Biochemist: The target is a bacterial YqcC-like domain-containing protein: MTAENIHQEIREHLLQLEAELQVQKLWSAVAPDPKALESTTPFMYDTLKLHEWLQWVFIPRLRAVIDAKGSLPHQSHVYPLADHEWQQRTDFDKQQLLRLLNRIDATLNGCEMTPASTPDTKH

The starting nanobody, numbered sequentially, is: EVQLVESGGGLVQPGGSLRLSCAASGFTFSSYSMSWVRQAPGKGLEWIGVILPGGRAFYNPSLKSLVTISRDNSKNTLYLQMNSLRAEDTATYYCARAKYDKELGIPTDPDIWGQGTTVTVSS

Computed backbone of the complex, before any changes:
């Protein structure tokens, strides 16, 4: 699959993810405190809820990489994170969100060889 | 030199439990996300899960009921607890250090791998 095909596929998934977050009332017009967005913790889990991170960090930054035709990561595990973080949530229907995150992960993870199966893993 | 050394593998009966250890050296262990990955004989790599610097862990949903990842930053050690083991859990188990993608704020592809420890589940 070419880089442009992967970029187009991810772009479509991001549009669907944004729409589904809106349907589930997880999309806010009010941005988080700018200091929360400066976190260097993975997923900014110390300052943001998962749906806030998706809306204000993941979607716009991944879209920006695609718009700039930049390199995407070869591993993404946002679906396992969401499965974990939302397992106790009953205040929204998470199933379509989980499916979309799984598709994004699958598209990203399928674009290159895994490091452990190559000669370059010996560092 | 950055090193990861797995230990604790061996032969275990079906239904048994096993705890694997991964000793880290040569880097600031507490600052990195760490992951476990396994490879069954003749199969590809299967991601087990990741633990973030703050201690939050999440897992491959197909394995999450069987495994627990923990870390002891004071000992620079990563752990994998496995329960209710089955023959299909026979594999070489690797610990790995995840890179941090600063732009997206996610742990990504491992940059350092251990040599692995072998677990055989057989009666």

Structural biologist: All structures and binding effects here are computed predictions, not laboratory measurements.

Biochemist: What do P53E and E103D do to the nanobody?

Structural biologist: Together they are predicted to impair binding. In CDR2, Pro53 rests against target Pro42, which glutamate hardly reaches, and binder Leu52 and Phe58 lose some packing too. In CDR3, Asp103 keeps the backbone hydrogen bond to target Arg61, so the trouble may lie in CDR2.

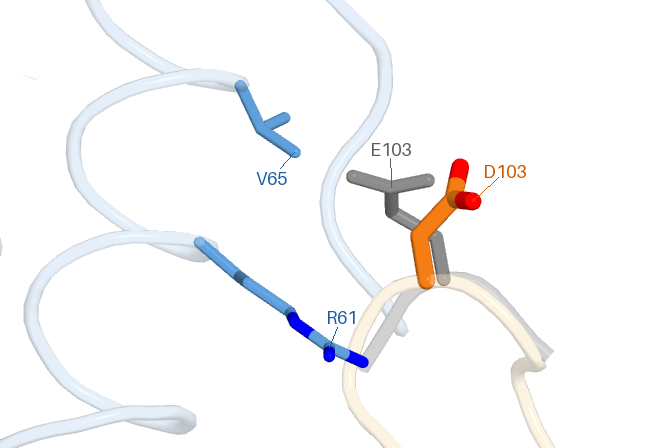
E103D is shown near target Arg61 and Val65, with the old side chain gray, the new orange and target residues blue. Throughout, dashed lines are the polar contacts of just the one model drawn; the discussion ignores those that don't recur across predictions.

Biochemist: How about Y59L, T108E and I112H?

Structural biologist: They are predicted to be very harmful, leaving no reliable placement for the binder. Its Tyr59 and Ile112 make little contact in the parent, while Thr108 lies against target Pro73. A charge beside that nonpolar ring may be costly, but the mutations cannot be separated.

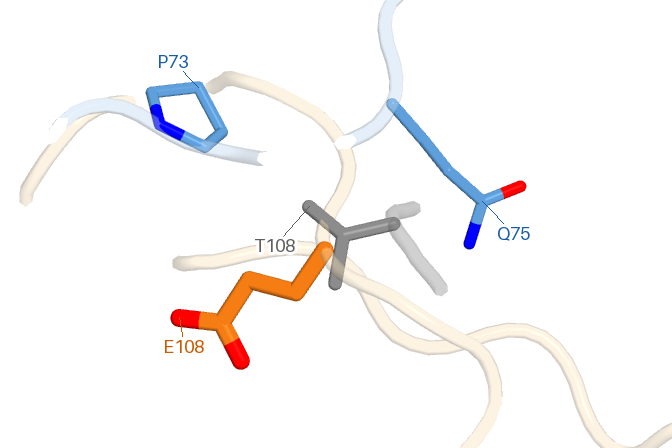
T108E is shown with target Pro73 and Gln75.

Biochemist: And R56I with F58G?

Structural biologist: That pair is predicted to impair binding severely, and the docking becomes uncertain. Binder Arg56 normally meets target Tyr45 and forms a salt bridge with Glu85. Binder Phe58 covers target Phe43, His77, Pro80, Leu81 and His84, a surface glycine has no side chain to fill.

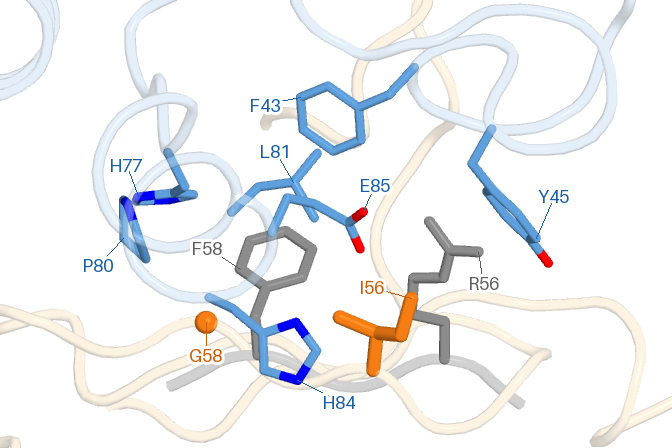
F58G and R56I appear with target Phe43, Tyr45, Pro80, His84 and Glu85.

Biochemist: What happens with F58Y and I106Y?

Structural biologist: They are predicted to improve binding, and become the parent. Binder Tyr106 keeps isoleucine's contacts with target Phe43 and Trp53, reaches the target's Phe58 and Val78, and hydrogen-bonds to its Ser76. Binder Tyr58 holds target Pro80, Leu81 and His84 but loses Phe43 and His77. Fuller packing at 106 could explain the gain, though neither mutation is tested alone.

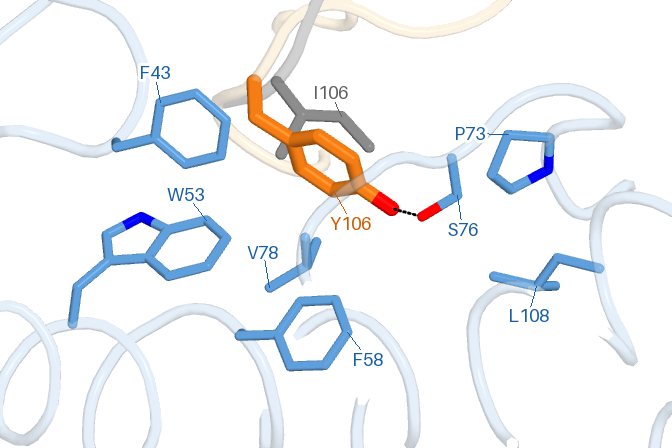
I106Y is shown among target Phe43, Trp53, Phe58, Ser76 and Val78.

Biochemist: On that parent, what about T108H and D109L?

Structural biologist: Binding is predicted to be greatly impaired, with no dependable arrangement of the complex. Both original residues touch target Pro73, and binder Asp109 hydrogen-bonds to the backbone of target His74 and Gln75. Leucine's side chain cannot make such bonds, which may contribute.

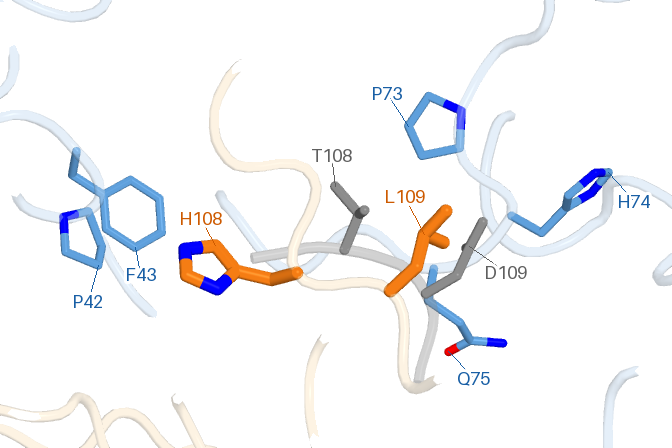
D109L and T108H are laid onto the parent's pose beside target Pro73, His74 and Gln75.

Biochemist: Suppose R56I comes with D109Y?

Structural biologist: This is predicted to be highly harmful, and the binder's position is unresolved. Isoleucine cannot keep the salt bridge to target Glu85, while tyrosine may be too bulky beside target His74 and Gln75. Either could be responsible.

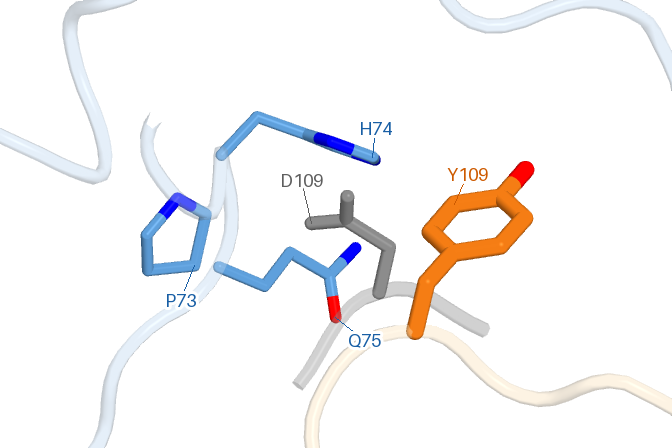
D109Y appears beside target Pro73, His74 and Gln75.

Biochemist: What does the round with Y59N and P107W give?

Structural biologist: It is predicted to impair binding sharply. Binder residue 59 only grazes target Pro80 either way. Trp107 keeps target Phe43 but loses Pro42, and binder Tyr106 loses its hydrogen bond to target Ser76, although new bonds appear elsewhere. Proline's rigid ring may be holding CDR3 in shape.

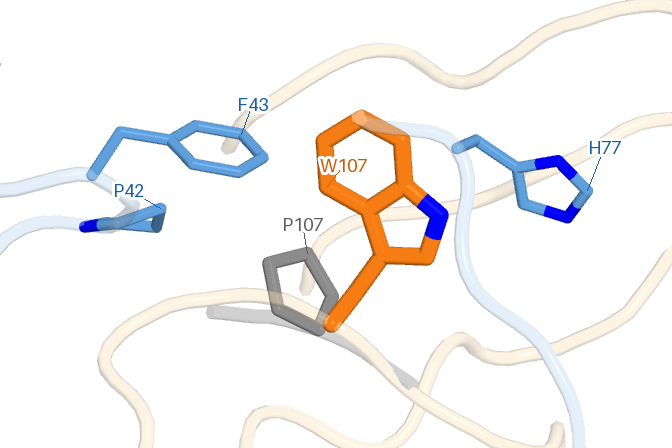
P107W is shown with target Pro42, Phe43 and His77.

Biochemist: And Y58F with E103V?

Structural biologist: These are predicted to be helpful, and both carry forward. The binder's restored Phe58 regains target Phe43. Val103 bonds to target Arg61 through its backbone, just as glutamate does, so that contact needs no negative charge. Which mutation matters more remains open.

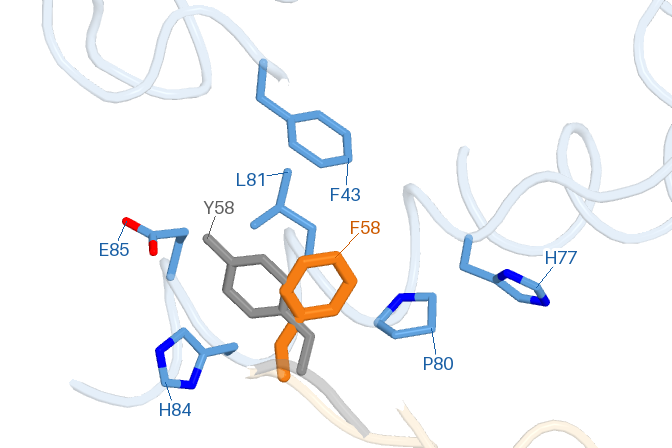
Y58F appears among target Phe43, Pro80, Leu81 and His84.

Biochemist: How do P53M and L104Q fare?

Structural biologist: They are predicted to be very harmful, and no trustworthy complex emerges. In the parent, Pro53 meets target Pro42, and Leu104 nestles against target Arg61, Leu62 and Pro73. A polar amide probably suits that largely greasy patch poorly, and losing proline may loosen CDR2.

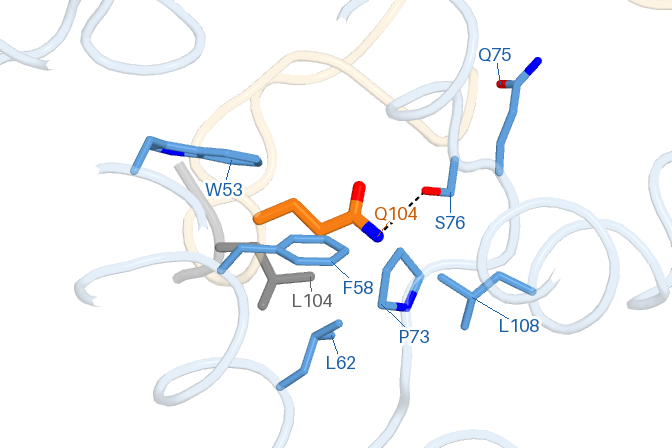
L104Q is shown with target Trp53, Phe58, Leu62 and Pro73.

Biochemist: What about G54V and T108W?

Structural biologist: The pair is predicted to impair binding badly, leaving the new contacts unknown. Binder Gly54 only brushes target Tyr45, and binder Thr108 sits against target Pro73. Valine may restrict the CDR2 turn, or tryptophan may crowd the interface.

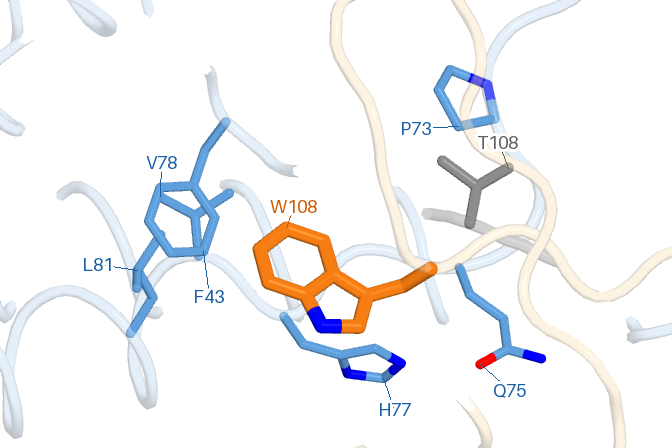
T108W appears with target Phe43, Pro73, Gln75 and His77.

Biochemist: And L52F together with V103E?

Structural biologist: Those are predicted to be strongly harmful. Yet binder Phe52 still meets target Pro42, Phe43 and Tyr45, and Glu103 keeps the backbone bond to target Arg61. Framework Trp47 loses a hydrogen bond to target His77, but the contacts hardly explain so large a drop.

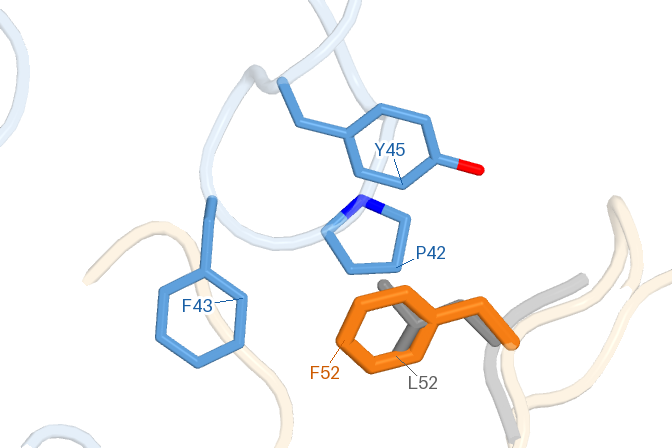
L52F is shown against target Pro42, Phe43 and Tyr45.

Biochemist: What comes of Y106K and T108N?

Structural biologist: They are predicted to impair binding. Binder Lys106 still lies along target Phe43, Trp53 and Phe58, but trades Ser76 and Val78 for a bond to the Gln75 backbone. Asn108 retains target Pro73. Placing a charge among aromatic rings may cost more than the new bond returns.

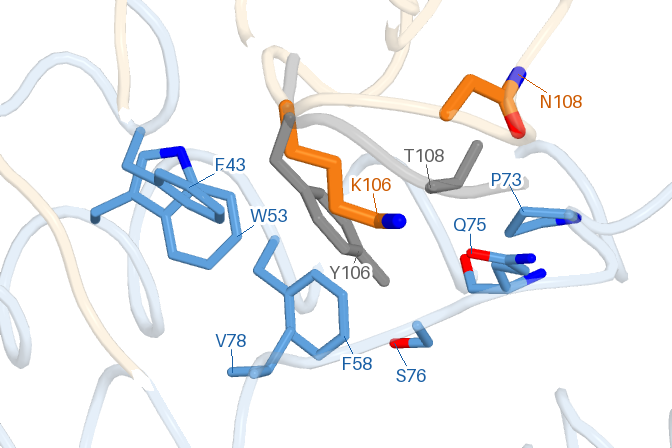
Y106K and T108N appear with target Phe43, Trp53, Phe58, Pro73 and Gln75.

Biochemist: How about R56L, L104M and Y106I?

Structural biologist: The trio is predicted to improve binding and becomes the parent. Leu56 keeps target Tyr45, and the arginine it replaces has already lost its salt bridge. Flexible Met104 adds target Phe58 to leucine's contacts. Ile106 gives up target Phe58, Ser76 and Val78 but gains Pro73, while binder Thr108 leaves that proline to hydrogen-bond with the backbone of target His74 and Gln75. The loop may fit better as a whole, with no single mutation earning the credit.

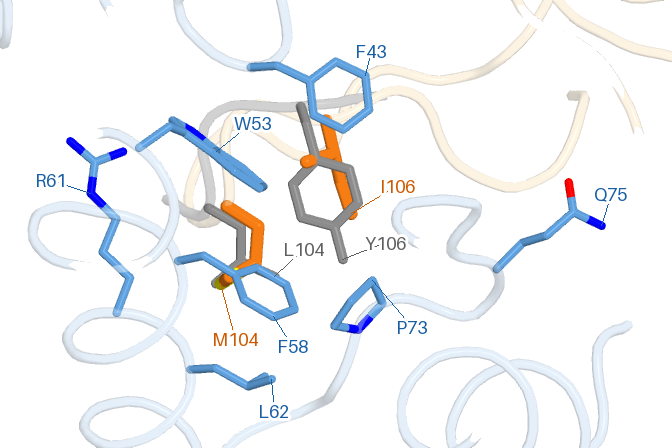
Y106I and L104M are shown among target Phe43, Trp53, Phe58, Leu62 and Pro73.

Biochemist: What do L56F and I106S do?

Structural biologist: They are predicted to be very harmful. Binder Phe56 adds target Leu81 and His84, but Ser106 keeps only target Phe43, losing Trp53 and Pro73. Binder Thr108 also loses its bonds to the target backbone. Small, polar serine probably leaves a hydrophobic space unfilled.

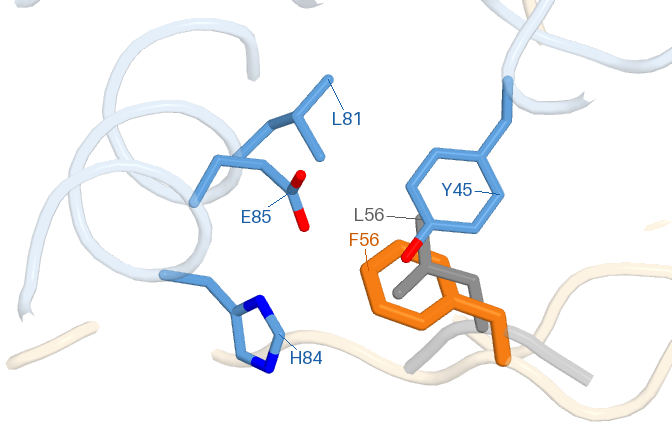
L56F appears with target Tyr45, Leu81, His84 and Glu85.

Biochemist: And the round with V103Q, M104W and T108I?

Structural biologist: It is predicted to impair binding greatly. Gln103 adds packing against target Arg61, and Trp104 gains target Val65 and a backbone bond to Trp53 while losing the target's Phe58. Ile108 lacks the hydroxyl for threonine's hydrogen bonds, and binder Tyr100 loses its bond to target Thr40. The bulky indole may shift the binder, though the lost hydroxyl could matter as much.

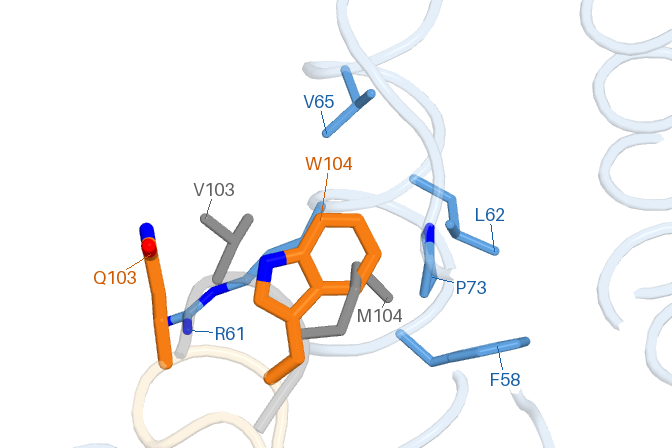
M104W and V103Q are shown with target Phe58, Arg61, Leu62 and Val65.

Biochemist: What about G54Y and D101Y?

Structural biologist: That combination is predicted to be harmful. Both positions go from marginal to firmer contact: Tyr54 meets target Thr41, and Tyr101 meets target Pro73 and bonds to the Ser71 backbone. However, binder Leu52 loses target Tyr45, Ile106 loses target Pro73, and Thr108 loses its bond to target His74. The added rings seem to displace existing interactions.

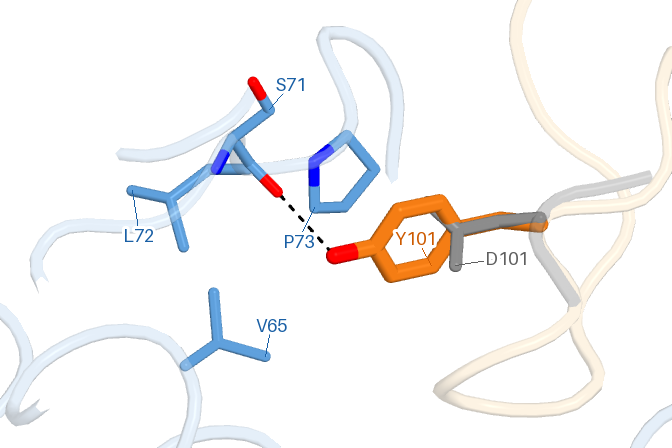
D101Y appears near target Val65, Ser71, Leu72 and Pro73.

Biochemist: Which design comes out best overall?

Structural biologist: The parent formed by R56L, L104M and Y106I, which is predicted to bind far better than the start. Its net mutations are R56L, E103V and L104M, giving: EVQLVESGGGLVQPGGSLRLSCAASGFTFSSYSMSWVRQAPGKGLEWIGVILPGGLAFYNPSLKSLVTISRDNSKNTLYLQMNSLRAEDTATYYCARAKYDKVMGIPTDPDIWGQGTTVTVSS

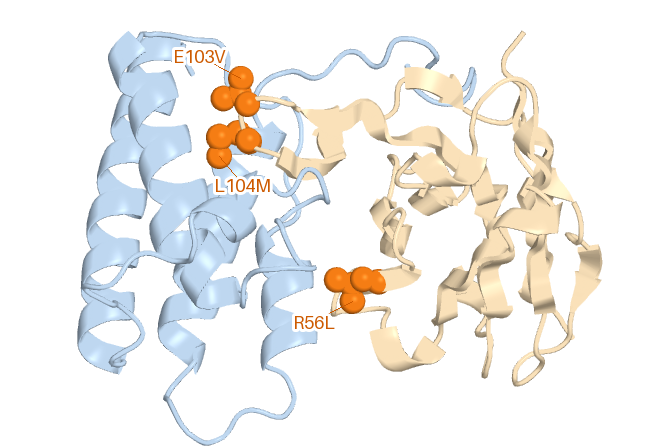
The final complex shows the target in pale blue, the binder in pale orange and side chains differing from the start as orange spheres.

Biochemist: So what does this target want from a binder?

Structural biologist: The predictions favor closely fitted hydrophobic contacts around target Phe43, although mutations always come in groups, so individual preferences are inferences. In CDR2, they favor Leu52 and Pro53 against target Pro42, Leu56 against target Tyr45, and an aromatic ring at 58 over target Pro80, Leu81 and His84.

In CDR3, they favor valine at 103, methionine or leucine at 104 beside target Leu62, isoleucine or tyrosine at 106 against target Trp53, and proline at 107. Small, polar Thr108 and Asp109 suit target His74 and Gln75. The binder also retains a backbone bond from Gly105 to target Phe43 and a salt bridge from Lys64 to target Asp83, though neither position is varied.

The predictions argue against removing the ring at binder position 58, replacing the prolines at 53 and 107, putting serine or lysine at 106, or changing 108 and 109. Extra bulk at 52, 54 or 104 also deserves caution, since variants carrying it lose established contacts even when they gain others.